The starting design was a 69-residue minibinder with two helices, modelled against a bacterial protein containing a beta/gamma crystallin Greek key domain.

Target: MKNSTWDFIKTLTMVYVILTSFFSTSSSVYANAATQSEIFFNLKPSRESRNNCFVLLEPIREDEVESRIIEVVCGLTNVELETKYRTSSSYVVLQFYDDTNYNNLIVNFAGPQRCSATVSYSVSSMPTSVNNRASSGSSYSGCYNIMVFDLSNFAGDSYSCQDNCPSFGALNDRVSSWRISN

Starting binder: MDEDFEYDPNDDPDDIVIELMFAMYRKKAAEQGQAELTPDQVQQTNQEYRQPLLEFRDRLRQQQRQRQQ

Structure prediction before any mutation:
């Protein structure tokens, strides 16, 4: 079985079996084989690179409640990430980690200005690949006050900390939106 | 904290820690004879250094707050 060549659409086909099966039943057999392969092999390093995201944000505008997202790029190497900061002339605002105590960096949020009395950032809906994953976070660039929320749009249970959150407590693996300020 | 790194105490602590992390990735890659670290090596480097670097950054943040008071 050629495992490396089977990860093209096989994985996504598993999720879409319901929608495509009303066209042809042969797709369901094929989807089952890929699902088996995915269970055994998707625990390998290839999934780790998918989660290293760079998200470029605008500051929250005076009459808005969230930052506009300028760019989302995932799967970056550390060299590509450093290049992104430099070429976008942006400051790191917030980093989230999959595990507590700042282990397993999964997403980097950046913006064109440091946090100040008039500059802050937020995301009302985490990028899909990193939603409900974060268990710790660290702030940068004049941003100190971190608030994370269980549901999108700053809804549900919340957790707050200053400077860094070594854990989100009960919100570990549940963060769907966040705010940060000076 | 490794004494291989020099920093200007007047620089923004948050810029310092980001630069130190990227410098650490380059150092680790060079030690392995690689142009850059693999994803697993990046996570291992983060696991080893991220928390002490953030603690160092937090001490610099605290020092700057005290000078401004």
């Amino acid at each position: 079985m050629k495992n490396s060549t089977w990860d093209f659409i096989k994985t996504l086909t598993m999720v879409y079996v319901i929608l495509t099966s009303f066209f042809s039943t042969s797709s369901s057999v094929y989807a089952n084989a890929a699902t088996q392969s995915e269970i055994f092999f998707n625990l390998k390093p290839s999934r780790e690179s998918r989660n290293n995201c760079f998200v470029l944000l605008e500051p929250i505008r005076e009459d808005e409640v969230e930052s506009r997202i300028i760019e989302v790029v995932c799967g970056l190497t550390n060299v590509e990430l450093e290049t992104k900061y430099r070429t976008s002339s942006s400051y790191v605002v917030l980093q989230f980690y999959d595990d507590t105590n700042y282990n397993n960096l999964i997403v980097n949020f950046a913006g064109p200005q440091r946090c100040s009395a008039t500059v802050s950032y937020s995301v009302s809906s985490m990028p899909t690949s990193v939603n409900n994953r974060a268990s710790s976070g660290s702030s940068y660039s004049g941003c100190y006050n971190i608030m994370v929320f269980d549901l999108s749009n700053f809804a549900g249970d919340s957790y707050s900390c200053q400077d860094n959150c070594p854990s989100f407590g009960a919100l570990n693996d549940r963060v769907s939106s966040w705010r940060i300020s000076n | 904290m490794d004494e291989d790194f020099e920093y200007d105490p007047n620089d923004d602590p948050d810029d310092i820690v980001i630069e130190l992390m990227f410098a650490m990735y380059r150092k680790k890659a060079a030690e392995q004879g690689q142009a850059e670290l693999t994803p697993d090596q990046v996570q291992q480097t983060n696991q080893e250094y991220r928390q002490p670097l953030l603690e160092f950054r937090d001490r610099l943040r605290q020092q700057q707050r005290q000078r401004q008071q």

The binder's first helix ran from the target's loop around Tyr140 to a target helix carrying Asn78, Leu81, Glu82 and Tyr85. Its second helix crossed the target's Tyr102 and Ser138 and presented arginines to Ser139, Asp163 and Asn164. Nothing here was made or assayed; all structures and binding effects are predictions. Each variant was built on the best design so far, called the template, and compared with it.

The first variant changed phenylalanine 22 to leucine. In the first helix, Phe22 had rested against the target's Leu81, Glu82 and Tyr85. With leucine introduced, binding was predicted to weaken greatly. No reliable placement of the binder emerged. Leucine is also hydrophobic, so the patch may need the breadth of an aromatic ring.

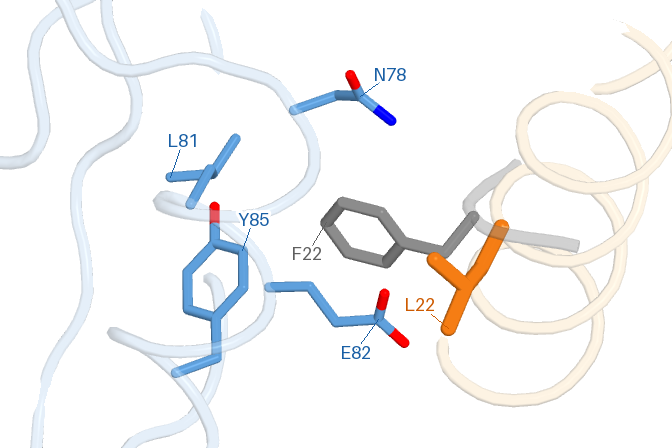
Phenylalanine 22 to leucine near the target's Leu81, Glu82 and Tyr85, with the old side chain gray, the new one orange and target residues blue. Only one of the repeated predictions is pictured each time, with dashes for its possible hydrogen bonds; a bond that most other predictions lack is treated as absent in the text.

The next mutation was aspartate 14 to alanine. Near the start of the first helix, Asp14 had lain against the target's Tyr140 and Ser141 and hydrogen-bonded to the backbone of Ser141 and Gly142. Relative to the template, this was a far poorer predicted binder. Its position on the target was uncertain. Alanine's methyl group cannot accept hydrogen bonds, which probably left that loop without an anchor.

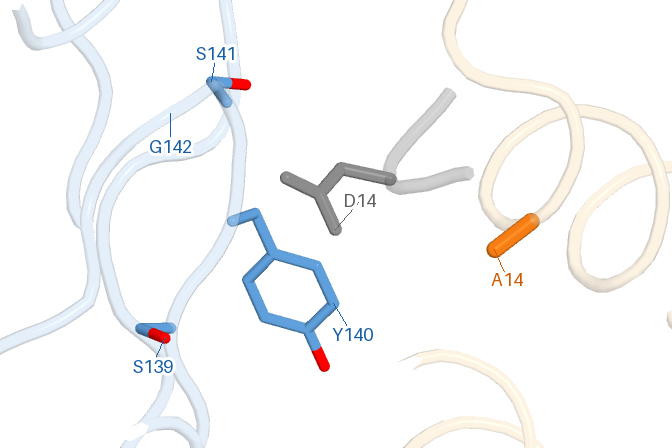
Aspartate 14 to alanine beside target residues Ser139 through Gly142.

Another variant changed phenylalanine 22 to arginine, again replacing the ring beside the target's Leu81, Glu82 and Tyr85. It was expected to bind much less avidly than the template, and it found no dependable pose. Arginine could in principle pair with Glu82, but a flexible, charged chain apparently replaced the ring no better than leucine had.

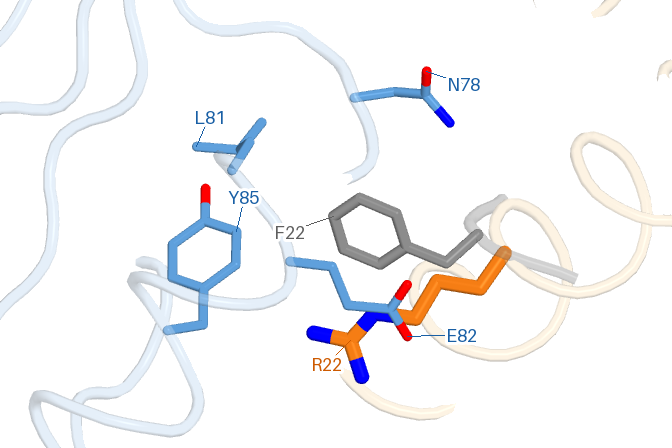
Phenylalanine 22 to arginine near the target's Leu81, Glu82 and Tyr85.

Leucine 37 to threonine altered the loop between the binder's helices, where Leu37 had only grazed the target's Asn78. The model indicated impaired binding. The binder adopted a different pose, with Thr37 against the target's Glu38. A short, beta-branched residue may have changed the loop's preferred shape, though the contacts did not explain the move.

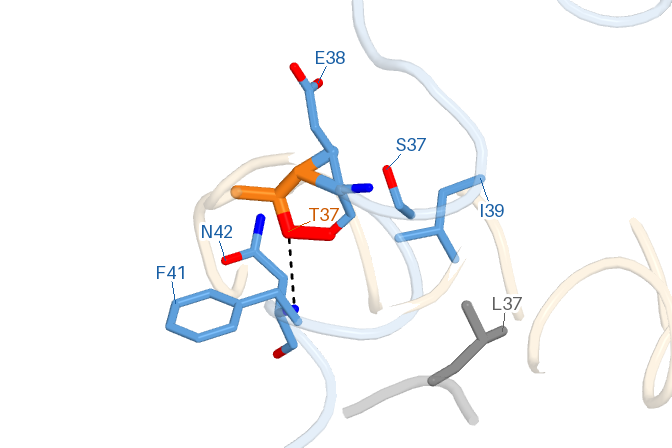
Leucine 37 to threonine with the target's Ser37, Glu38, Ile39, Phe41 and Asn42.

Tyrosine 25 to histidine replaced a first-helix ring that had leaned on the target's Asn78. With histidine in place, predicted binding fell sharply. The complex could not be modelled with confidence. Histidine's smaller, more polar ring may have covered Asn78 less well or given less support to the binder's own fold.

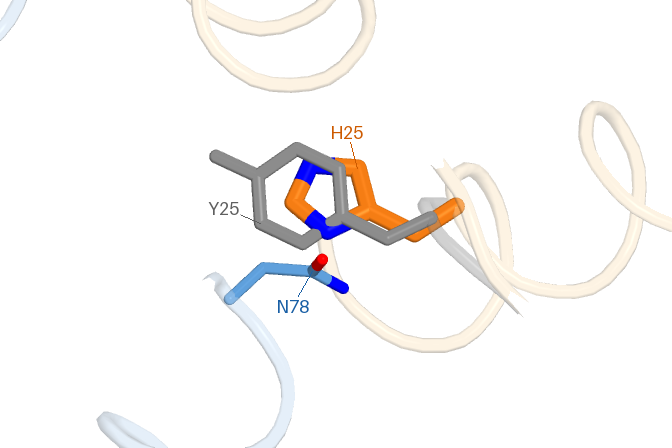
Tyrosine 25 to histidine beside the target's Asn78.

Aspartate 14 to tyrosine exchanged the carboxylate that had held the backbone of the target's Ser141 and Gly142. This made the binder much poorer than the template in the calculation, with no trustworthy pose. Like alanine, tyrosine lacks the carboxylate, and its bulk may also have crowded the loop.

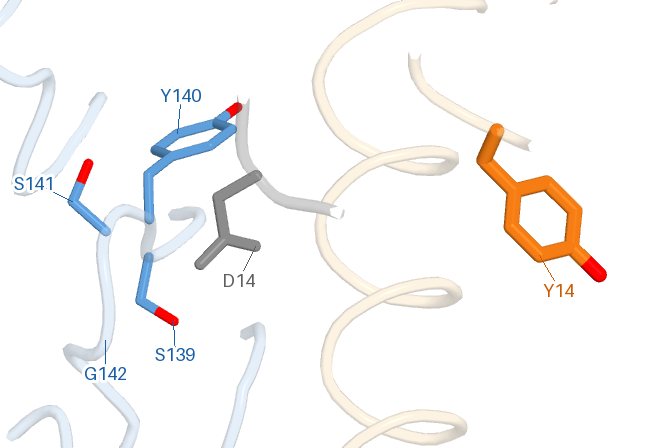
Aspartate 14 to tyrosine beside target residues Ser139 through Gly142.

In the second helix came arginine 57 to isoleucine. Arg57 had hydrogen-bonded to the target's Asn164 and to the backbone of Ser139. The variant was expected to bind far less avidly than the template, and its placement was unresolved. Isoleucine has neither arginine's reach nor its hydrogen-bond donors, a plausible cause of the loss.

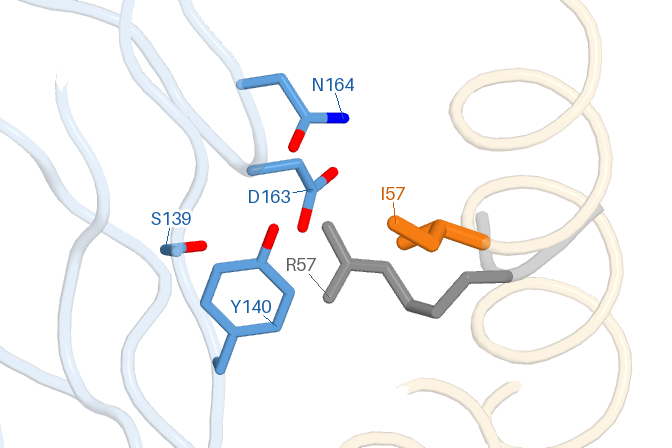
Arginine 57 to isoleucine near the target's Ser139, Tyr140, Asp163 and Asn164.

Arginine 57 to phenylalanine replaced the same link to the target's Ser139 and Asn164. The model returned severely impaired binding and no convincing arrangement of the two chains. Together with isoleucine, this suggested that hydrophobic bulk, aliphatic or aromatic, could not substitute for polar contacts here.

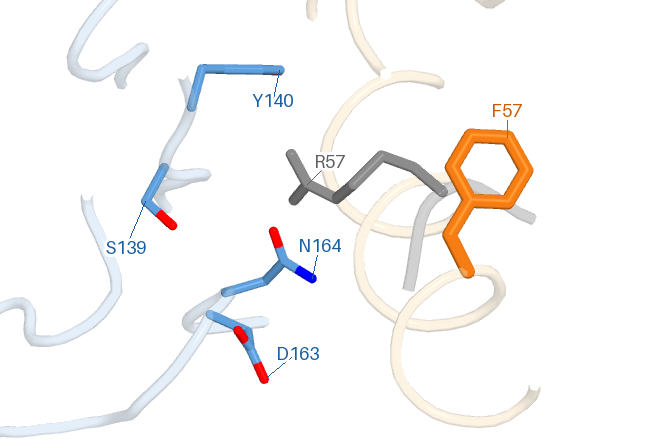
Arginine 57 to phenylalanine near the target's Ser139, Tyr140, Asp163 and Asn164.

Leucine 54 to glutamine changed a second-helix residue that had nestled among the target's Tyr102, Ser138 and Tyr140. Once glutamine was introduced, computed binding weakened greatly. No pose was well supported. The tyrosine rings probably favored a nonpolar neighbor, since burying an amide is costly unless it finds hydrogen-bond partners.

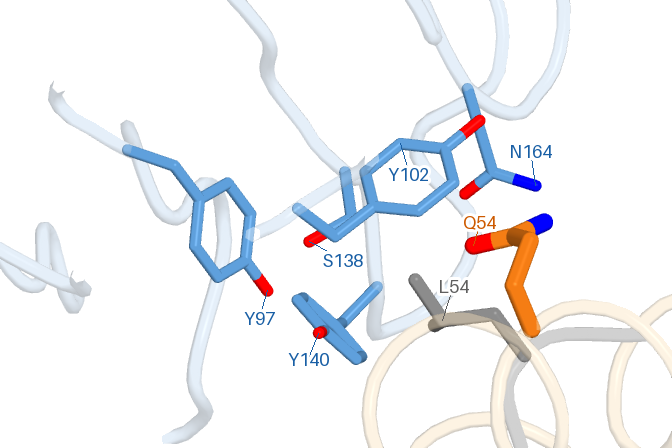
Leucine 54 to glutamine near the target's Tyr97, Tyr102, Ser138, Tyr140 and Asn164.

Glutamate 3 to aspartate shortened a side chain in the binder's N-terminal loop, where Glu3 had made no persistent contact with the target. Relative to the template, the variant was a better predicted binder. The pose shifted, but Asp3 had no lasting target partner either, so its contacts did not explain the gain. This variant became the template, and Asp3 was carried forward.

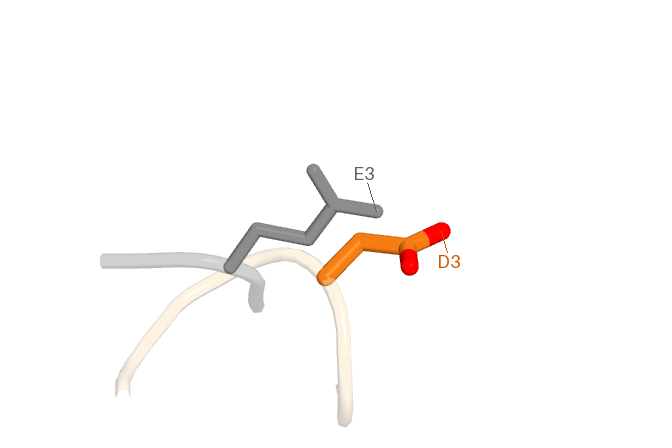
Glutamate 3 to aspartate, with no target residue near enough to draw.

Glutamine 47 to phenylalanine altered a second-helix residue that had brushed the target's Asn103. The variant was expected to bind much less avidly than the template, and it could not be placed reliably. So light a contact hardly accounted for this, although a large nonpolar ring may have fitted badly against that polar loop.

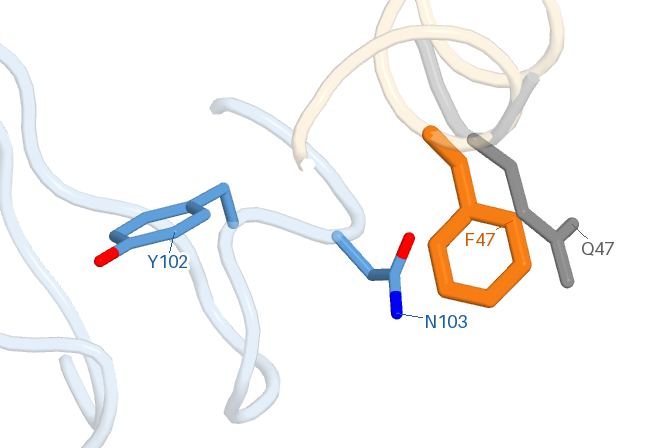
Glutamine 47 to phenylalanine beside the target's Tyr102 and Asn103.

Glutamate 6 to glutamine removed a charge from the N-terminal loop, at a position with no regular target contact. The model gave essentially unaltered binding. The pose shifted and Gln6 likewise lacked a steady partner, suggesting that this charge mattered little. The template kept Glu6.

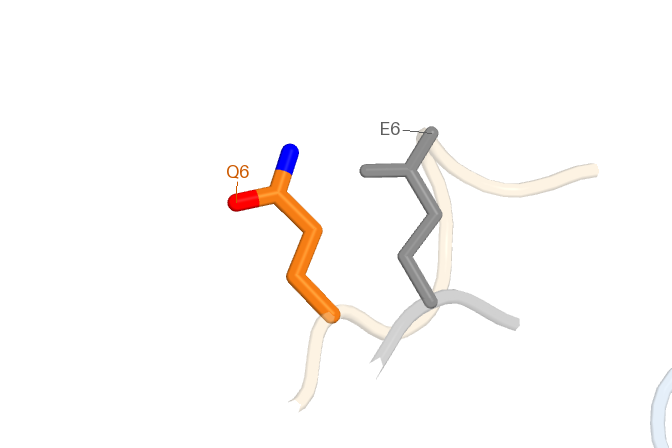
Glutamate 6 to glutamine, with no target residue near enough to draw.

Arginine 61 to phenylalanine came farther along the second helix. Arg61 had hydrogen-bonded to the target's Ser139 and the backbone of Ser139 and Cys143, lain against Tyr144, and formed a salt bridge with Asp163. With phenylalanine there, binding was predicted to weaken greatly. Phe61 made no sustained target contact. The binder's Arg57 gained a salt bridge to Asp163, while its Arg65 lost one. That exchange apparently could not replace the network organized around Arg61.

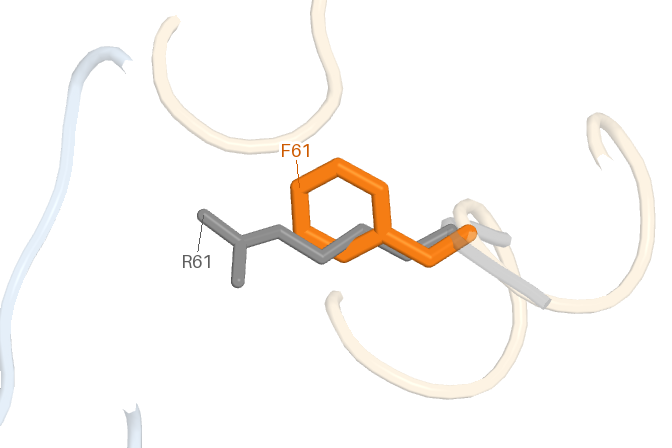
Arginine 61 to phenylalanine, with no target residue near enough to draw.

Aspartate 14 to glutamate lengthened the side chain that had met the target's Tyr140, Ser141 and Gly142. Against the template, this was a far poorer predicted binder, lacking any credible pose. The charge was preserved, so the results with alanine, tyrosine and glutamate together suggested a need for a carboxylate at just aspartate's reach.

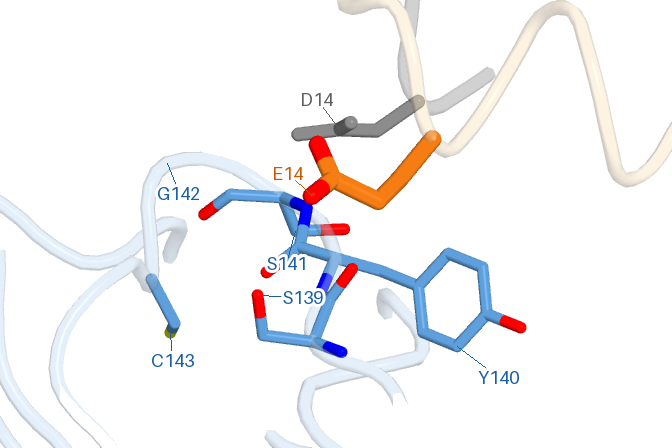
Aspartate 14 to glutamate beside target residues Ser139 through Cys143.

Glutamate 36 to threonine changed the loop between the helices. Glu36 had hydrogen-bonded to the target's Thr77 and rested on Thr77 and Val79. The variant was expected to bind more avidly than the template. Thr36 still touched Val79 but now hydrogen-bonded to Asn78, and the pose shifted. The binder's Asp3 gained a backbone hydrogen bond to the target's Trp6, and its Phe5 settled against Thr5 and Trp6, while its Val17 lost contact with Tyr140. Threonine's compact hydroxyl and methyl groups may have let the loop sit closer, though the distant contacts could also have contributed. The mutation was kept.

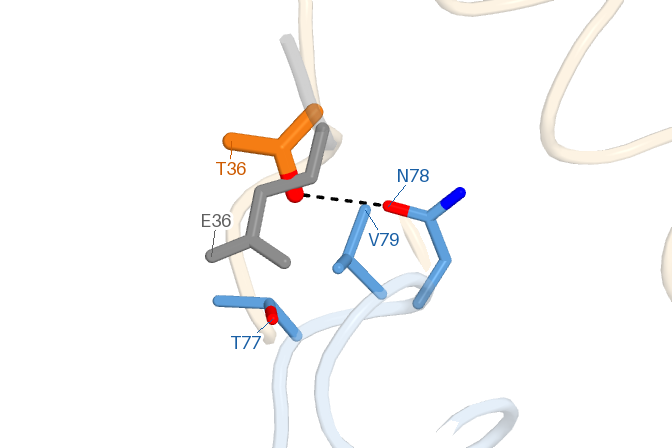
Glutamate 36 to threonine beside the target's Thr77, Asn78 and Val79.

The best design overall combined glutamate 3 to aspartate with glutamate 36 to threonine. Its interface was modelled with confidence, and its predicted binding was far better than that of the starting design.

Final binder: MDDDFEYDPNDDPDDIVIELMFAMYRKKAAEQGQATLTPDQVQQTNQEYRQPLLEFRDRLRQQQRQRQQ

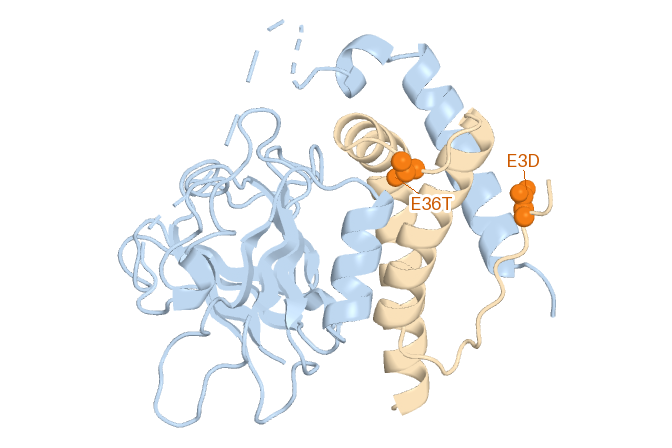
The whole final complex, with the target pale blue, the binder pale orange and the side chains that differ from the start as orange spheres.

For this target, the predictions favored aspartate at binder position 14 against the Ser141 loop, phenylalanine at 22 against Leu81, Glu82 and Tyr85, tyrosine at 25 against Asn78, and nonpolar leucine at 54 beside Tyr102. They favored long, hydrogen-bond-donating arginines at 57 and 61 for the target's Ser139, Asp163 and Asn164. The computed gains came in the binder's loops, from a small polar residue at 36 and, for unclear reasons, aspartate at 3. In the final model, binder residues including Phe5, Leu20, Met24 and Phe56 also covered the target's N-terminal helix, although none was varied. The predictions argued against resizing Asp14, giving up the large rings at 22 and 25, making 54 polar, putting hydrophobic residues at 57 or 61, and introducing threonine at 37 or phenylalanine at 47.